Substitutions in an antibody Fv designed against bacterial PhnA

A methionine in a lysine-rich loop marks the site on bacterial PhnA addressed here, next to a strand with an exposed backbone edge. The structures and binding changes below come from computation, and none has been observed experimentally.

Target: MEPRDASGHILQDGDSVTLAKDLKVKGMPKVLKRGETLKNIKVESDTSIECKIGKSTISVIAAFVKKKK

Starting Fv: VH: QVQLQQSGAELVRPGASVTLSCKASGYNINKGAVHWVKQTPVHGLEWIGTINAKYGLTAYNQKFKGKAILTAGKSSSTAYMELRSLTSEDSAVYYCTGRDDDGSYWGQGTLVTVSA VL: DVVMTQTPLSLPVSLGDQASISCRSSQSLLDDDGENLLHWYLQKPGQSPNLLIYKASNLASGVPDRFSGSGSGTDFTLKISRVEAEDLGVYFCSQNYGLLTTFGGGTKLEIK

The predicted pose of the binder on its target:
């Protein structure tokens, strides 16, 4: 499984990513903004990654993140 | 006039799974999030997780990761929560809720009773 | 995660009394736009929670003006100027500043 980020880079377990754009979703927590870093990701599928943030786990389509150098 | 209509009460056996539904009208679940909340006398109100299908975005309280699985039908305007491997601790009232700038909309709740 | 501490747990009143309920968060809920992401709900017996006040001080639609909210940052207060029988139930504060939405433990407003 090789999900690709917004720029086409392959994402792997342990990578850090940033949100590629503001997710314009009403009723979402304010902290989910463009440029927020998701550290130590886990590949979930061919198109999605997950990340543990405190006592929460977030999953998102890989095309909406960018691999951090 | 926003309405979140939840599926009916469930009486289920330990070890089973159940799927609860939440149908939205007047609230666009592709532009907004649907949240799920558990209510028990012991723990009060607990956020389970949140879903938006447009971005493939789910967020879970780690306590419920693996217990609850959130999905949504974009065209049916319906959010779903599957509860797996049920135990008596899963007996509760479960709410779906949505929010916009100056409002909060709650479903009527679904009672789940897990009994042998 | 943001811990919400609500006091008192139970608030016995006589009809017509003023009531005051406190909510404290473990971190500031004030966002970059100057909004406090703290909300108040009332749950009457047998009902789902209903929004009373959003963003600390704004009355939700249809809520009587005997309800008011105040506070900023970490300390917030809900006040009822003259308690009526329809105001009885359990009051919750909640925050949606963090990724993990959290609720206060509730305050039961009841007739003494």
């Amino acid at each position: 499984m090789e999900p690709r980020d917004a720029s086409g880079h392959i994402l792997q377990d342990g990578d850090s990513v940033t949100l590629a754009k503001d997710l314009k979703v009403k009723g979402m927590p304010k902290v989910l903004k463009r440029g927020e870093t998701l550290k130590n990701i886990k590949v979930e599928s061919d198109t999605s990654i997950e990340c543990k943030i405190g006592k929460s786990t977030i999953s998102v389509i890989a095309a909406f993140v960018k691999k951090k150098k | 006039q926003v309405q979140l209509q939840q599926s009916g009460a469930e009486l289920v056996r330990p070890g089973a799974s159940v799927t609860l539904s939440c149908k939205a009208s007047g609230y666009n679940i592709n532009k907004g999030a649907v949240h799920w909340v558990k209510q028990t006398p012991v723990h009060g109100l607990e956020w389970i997780g949140t879903i938006n299908a447009k971005y493939g975005l789910t967020a879970y309280n780690q306590k419920f990761k693996g217990k609850a699985i959130l999905t949504a039908g974009k065209s049916s305007s319906t959010a779903y929560m599957e509860l797996r491997s049920l135990t008596s601790e899963d007996s509760a009232v479960y709410y779906c809720t949505g929010r916009d700038d100056d409002g909060s909309y709650w479903g009527q709740g679904t009672l789940v009773t897990v009994s042998a | 995660d943001v811990v919400m501490t609500q006091t008192p747990l139970s608030l016995p009143v006589s009809l017509g009394d003023q009531a005051s309920i406190s909510c404290r968060s473990s971190q500031s809920l004030l966002d970059d736009d100057g909004e406090n992401l703290l909300h108040w709900y009332l749950q009457k017996p047998g009902q789902s929670p209903n929004l009373l006040i959003y963003k600390a001080s704004n009355l939700a639609s249809g809520v009587p003006d005997r309800f008011s909210g105040s506070g900023s940052g970490t300390d917030f207060t809900l006040k009822i100027s003259r308690v009526e029988a329809e105001d009885l139930g359990v009051y919750f504060c909640s925050q949606n500043y963090g990724l993990l939405t959290t609720f206060g433990g509730g305050t039961k407003l009841e007739i003494k």

Numbering is sequential along each chain. Binder residues carry HC (heavy chain) or LC (light chain), and unprefixed residues belong to the target. Initially, HC CDR-H1 hydrogen-bonds to the loop backbone at K26 and G27, while HC CDR-H2 covers M28 and, with adjoining framework, pairs with the strand. LC CDR-L1 aspartates meet K30 and K33. Each mutant derives from, and is compared with, the current lead, beginning with this Fv.

1. LC L99I+L100M alters CDR-L3, where LC L99 packs against P29, L32, I53 and S56, and LC L100 grazes K55 and S56. The mutant is predicted to bind more tightly and becomes the current lead. LC I99 trades P29 for V31 and I58, and LC M100 lies against K55. Better nonpolar packing is a likely reason, though either substitution could be responsible.

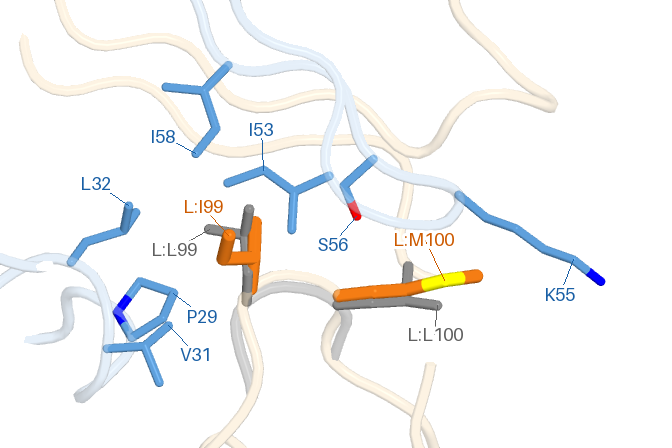
LC L99I+L100M near V31, K55 and I58, with old side chains gray, new ones orange and target residues blue. Each close-up shows one of several predicted models, with close polar atoms joined by dashes; a bond that most other predictions lack is treated as absent in the text.

2. HC A33D+L57M+R99E replaces an alanine backbone-bonded to K26, a leucine against M28 and V60, and a CDR-H3 arginine brushing K26 and G27. Predicted binding is much weaker. No reliable pose emerges, although placing a carboxylate at HC 33, close to the loop backbone, could be costly.

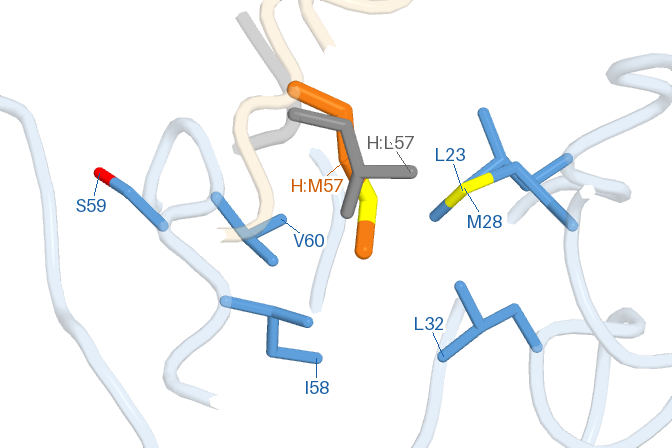
HC L57M near M28, I58 and V60.

3. HC A33P+L57V with LC M100L revisits the K26 and M28 contacts and reverts the methionine on K55. The mutant falls far behind in the prediction. Its placement is uncertain, but proline lacks an amide hydrogen and may disrupt backbone bonding to K26.

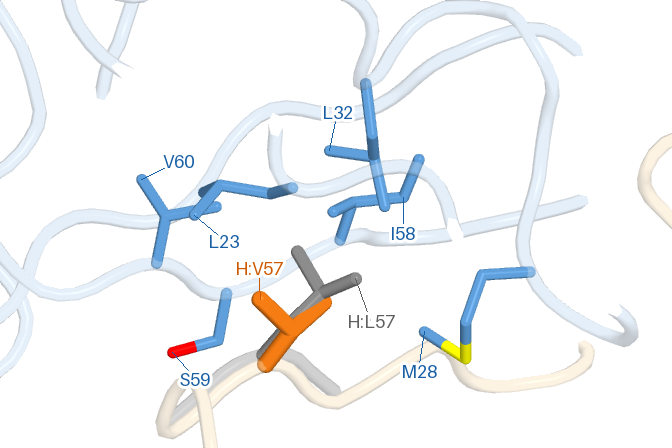
HC L57V near M28, I58 and V60.

4. HC H35Y with LC Y97N replaces the histidine bonded to the G27 backbone and a tyrosine skimming P29 to V31. Much weaker binding is predicted. The complex cannot be placed reliably; tyrosine may be too long to reproduce the histidine's bond.

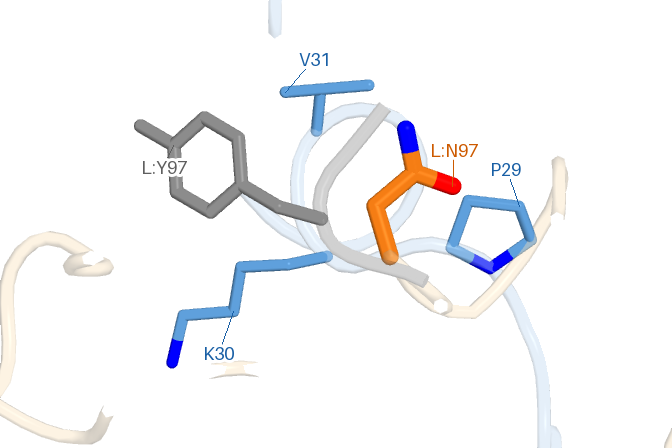
LC Y97N overlaid on the lead's pose, near P29, K30 and V31.

5. HC D100A with LC L37Q+M100P changes an aspartate grazing K26 and the residues resting on K30 and K55. The mutant is predicted to bind much more weakly. No dependable pose is found to explain the loss.

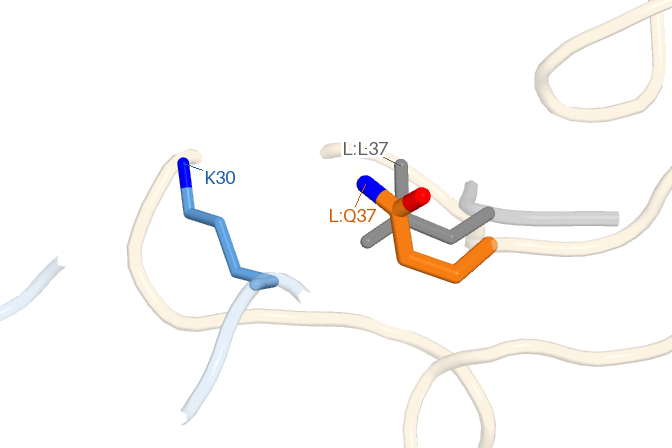
LC L37Q overlaid on the lead's pose, near K30.

6. HC G56S with LC I99A changes a glycine lightly touching S59 to I61 and the isoleucine amid V31, L32, I53, S56 and I58. This mutant comes out behind in the prediction. HC S56 packs against I61, but LC A99 retains only I53 packing, with a backbone hydrogen bond to S56. Bonds to G27, I61 and R34 also disappear. Alanine probably underfills the hydrophobic patch.

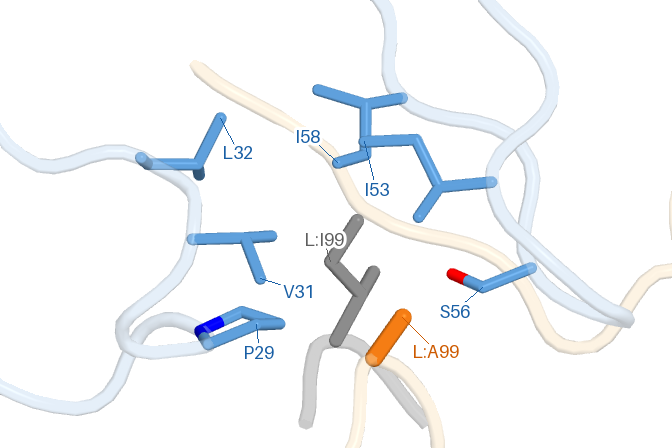
LC I99A near V31, L32, I53 and I58.

7. HC K31Q+N52A with LC N96T alters a lysine backbone-bonded to K26, an asparagine against V25, and another grazing P29 and K30. Predicted binding is stronger, making this the current lead. HC Q31 keeps its bond, and HC A52 only brushes V25 and M28. LC T96 and LC Y97 gain backbone bonds to K30, and HC Y55 gains one to the K24 backbone. These bonds and reduced positive charge beside the lysines may both contribute.

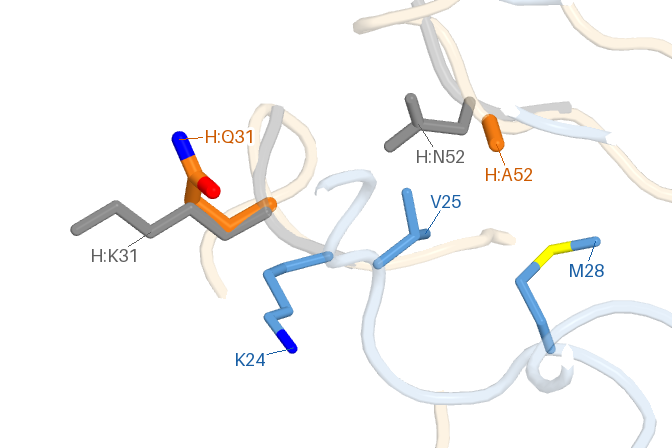
HC K31Q+N52A near K24, V25 and M28.

8. HC R99S with LC D32P+Y97I replaces the arginine near K26, an aspartate salt-bridged to K30 and R34, and the tyrosine backbone-bonded to K30 and V31. Predicted binding is essentially unchanged, and the lead stays. HC S99 remains peripheral, LC P32 packs against R34, and LC I97 merely brushes V31. The lost bridges and bonds appear dispensable in this combination.

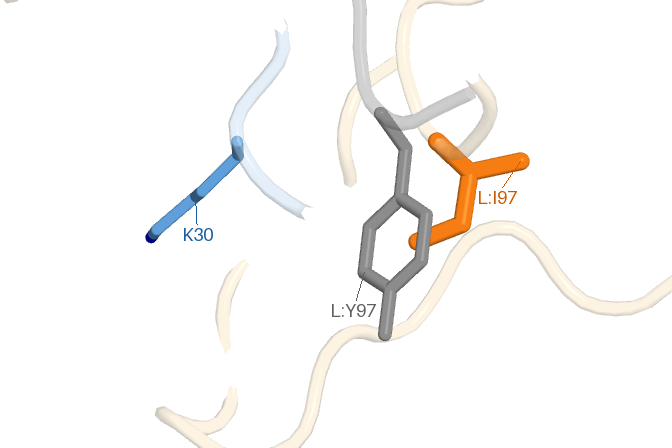
LC Y97I near K30.

9. HC T58Y with LC Y97E changes the threonine backbone-paired with S59 and the same tyrosine. The prediction puts this mutant far behind. HC Y58 keeps the pairing and packs against S59, but LC E97 makes no stable contact, and backbone bonds from HC Q31 to K26 and HC Y55 to I61 vanish. The wider losses suggest disturbed seating, which either substitution could cause.

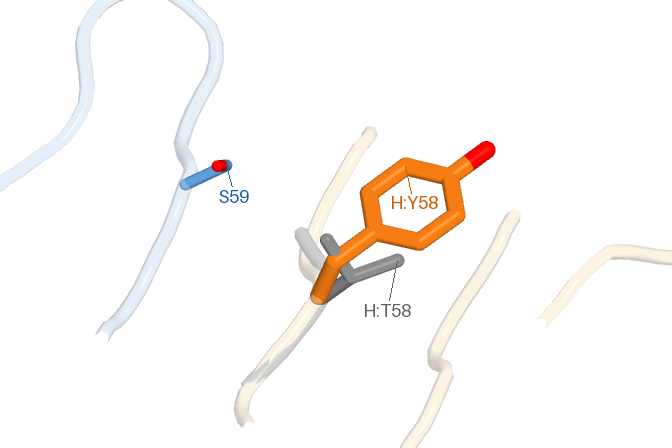
HC T58Y near S59.

10. HC Q31D with LC L37Q+M100P alters contacts with K26, K30 and K55, respectively. Predicted binding is far weaker. LC P100 still meets K55, but HC D31 and LC Q37 disengage, and HC A33 and HC H35 lose their bonds to K26 and G27. Acidity near lysines apparently cannot compensate for a loosened hold on the loop.

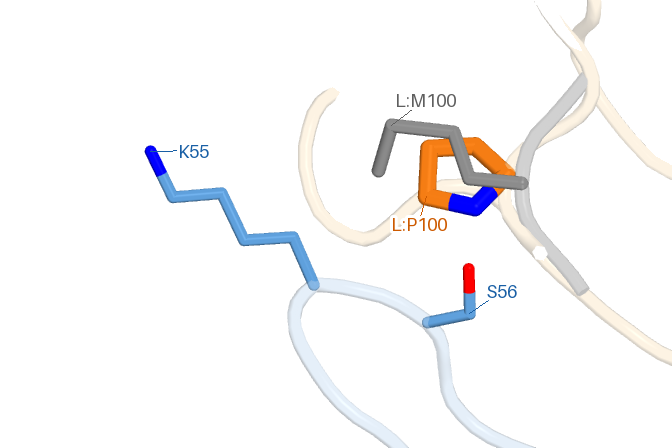
LC M100P near K55 and S56.

11. HC G32R+Y55E+A59K replaces small residues grazing V25/K26 and T57/I58, plus the tyrosine that covers L23, V25 and F64 and bonds to K24 and I61. The mutant is predicted to bind far more weakly. No pose is trustworthy, but losing aromatic cover and adding two long cations to a basic site are plausible causes.

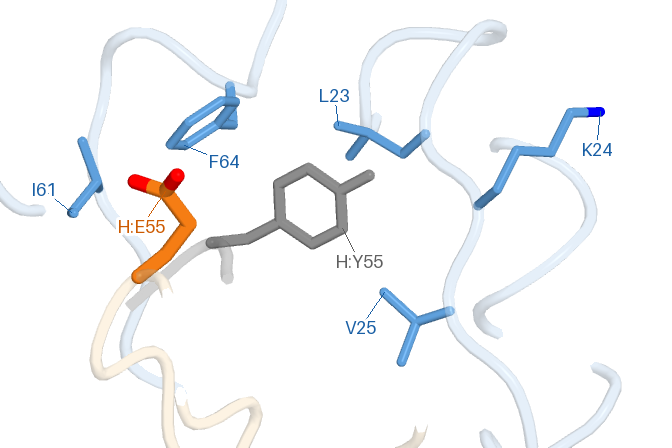
HC Y55E overlaid on the lead's pose, near L23, V25 and F64.

12. HC Q31M+A52F with LC I99M changes the glutamine bonded to K26, the alanine near V25 and M28, and the isoleucine in the hydrophobic patch. It comes out far behind in the prediction. HC F52 packs against M28 and P29, and LC M99 keeps broad contact, yet HC 31 loses its K26 bond, HC H35 its G27 bond and HC L57 its M28 packing. The added bulk may displace the loop.

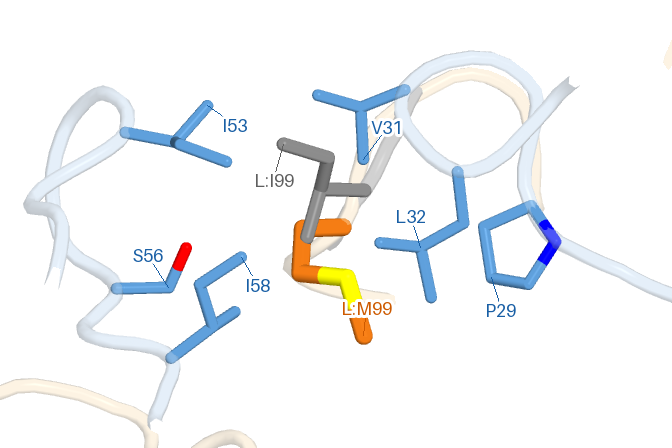
LC I99M near P29, V31, L32 and I58.

13. HC G56L with LC G98W+I99S replaces glycines skimming S59 to I61 and P29/V31, along with that isoleucine. Much weaker binding is again predicted. HC L56 reaches I61 and LC W98 reaches V31, but LC S99 makes only glancing contacts. As in mutant 6, a small residue probably leaves the patch uncovered.

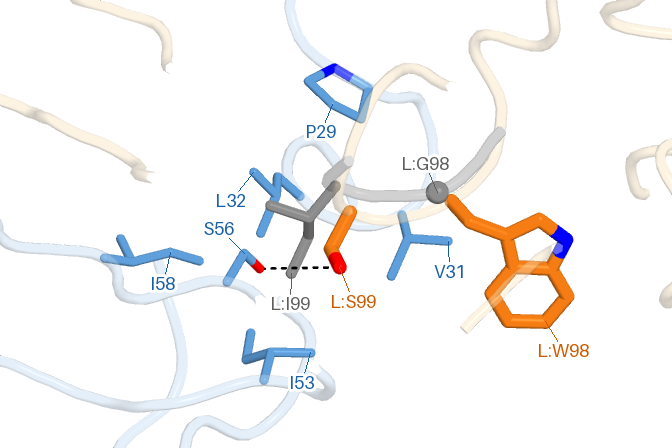
LC G98W+I99S near V31, L32, I53 and I58.

14. HC Q31Y+H35Q alters the residues bonded to the K26 and G27 backbone. The mutant is predicted to bind more weakly. HC Y31 keeps its bond and HC D100 gains a K26 salt bridge, but HC Q35 only grazes G27. Losing the histidine's bond may matter, as may backbone bonds lost at I61 and K30.

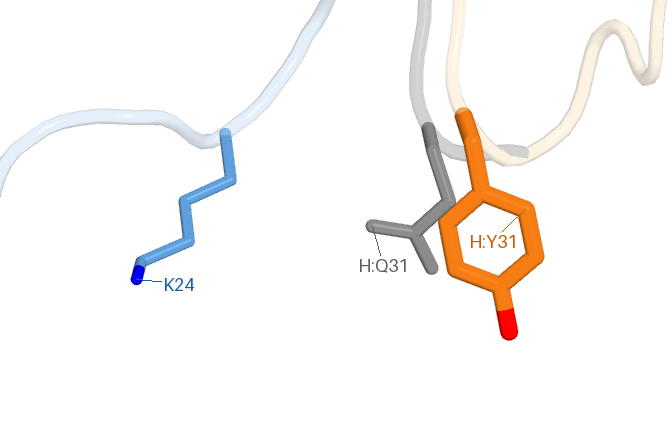
HC Q31Y near K24.

15. HC Y27S+A33R with LC T96D changes a tyrosine brushing K26 and residues backbone-bonded to K26 and K30. Predicted binding is much weaker. There is no reliable pose, as with both earlier HC A33 replacements, suggesting little tolerance there, although none is tested alone.

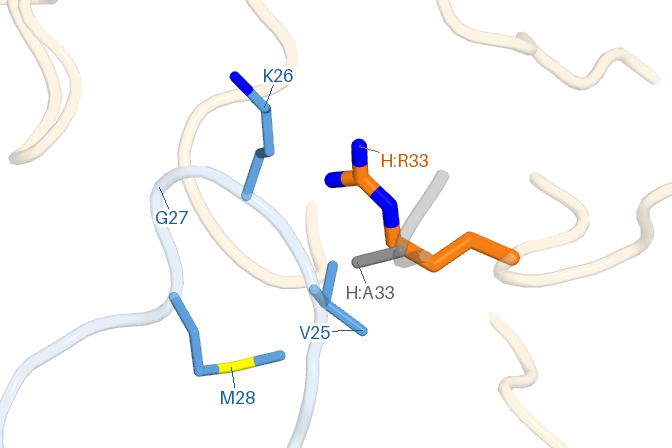
HC A33R near V25, K26, G27 and M28.

16. HC N28S+G56S with LC G98S replaces an asparagine without stable target contact and the glycines near I61 and P29/V31. The mutant comes out ahead in the prediction and becomes the current lead. HC S56 packs against I61, while HC S28 stays clear and LC S98 grazes P29. HC W47, HC T50 and HC Y55 gain packing on S56, M28 and K21, respectively, though HC Y55 loses both hydrogen bonds. The serines may steady the binder loops. Since mutant 6 shares HC G56S, its deficit more likely reflects LC I99A.

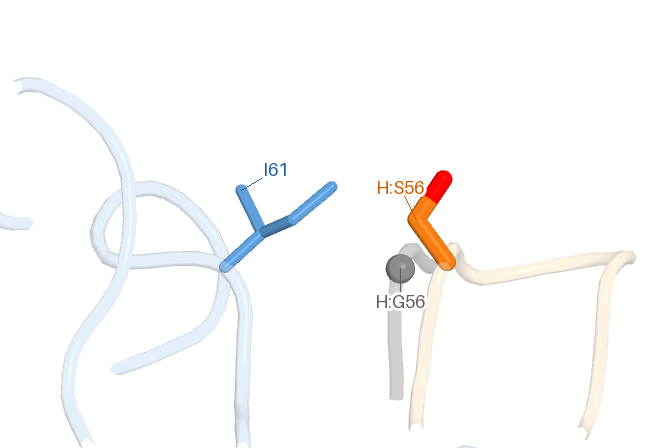
HC G56S near I61.

17. HC G32S+R99Q changes residues lightly touching V25/K26 and K26/G27. Predicted binding is about the same, and the lead is retained. Both contacts stay marginal, while LC D1 gains packing on K55. These positions seem to tolerate neutral polar side chains.

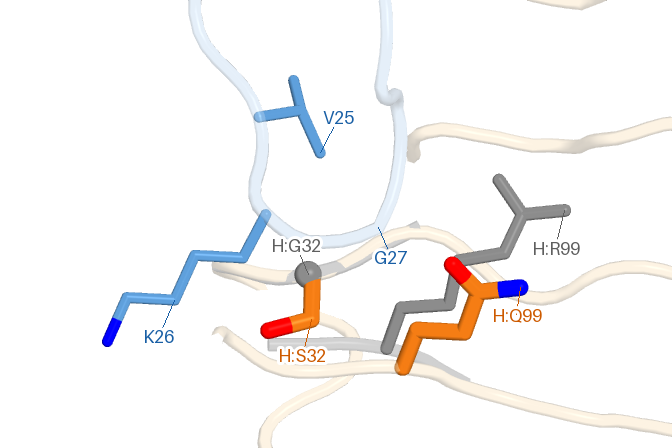
HC G32S+R99Q near V25, K26 and G27.

Mutant 16 is the best design overall and is predicted to bind much more tightly than the starting Fv, with a confidently modelled interface. It carries HC N28S+K31Q+N52A+G56S and LC N96T+G98S+L99I+L100M.

Final Fv: VH: QVQLQQSGAELVRPGASVTLSCKASGYSINQGAVHWVKQTPVHGLEWIGTIAAKYSLTAYNQKFKGKAILTAGKSSSTAYMELRSLTSEDSAVYYCTGRDDDGSYWGQGTLVTVSA VL: DVVMTQTPLSLPVSLGDQASISCRSSQSLLDDDGENLLHWYLQKPGQSPNLLIYKASNLASGVPDRFSGSGSGTDFTLKISRVEAEDLGVYFCSQTYSIMTTFGGGTKLEIK

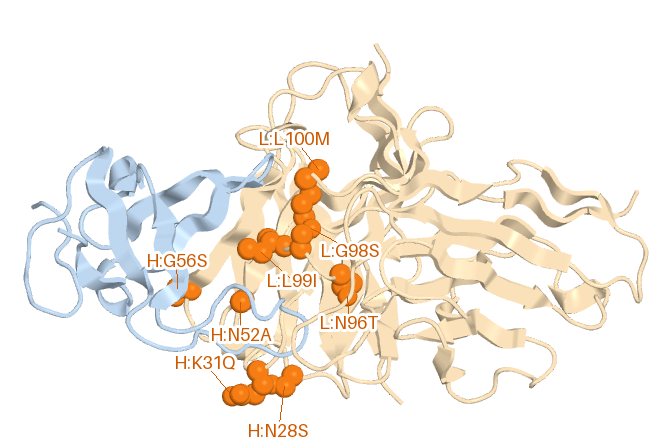
The final complex, with the target pale blue, the binder pale orange and side chains differing from the start as orange spheres.

The predictions favor a binder that holds the target's backbone in two places: K26 and G27 through HC Q31, HC A33 and HC H35, and K55 to S59 through HC T58, HC Y60 and HC Q62. Around these bonds, they favor an aromatic at HC 55 over L23, V25 and F64, isoleucine at LC 99 against P29, V31 and I58, and methionine at LC 100 along K55. Small residues suit HC 33, HC 52 and HC 56, and LC D33 supplies a salt bridge to K30.

Because substitutions come in groups, individual preferences remain inferences. The predictions disfavor shrinking LC 99, replacing HC A33 or HC H35, crowding the M28 loop, and trading established packing or backbone bonds for acidic residues merely because the site is rich in lysine.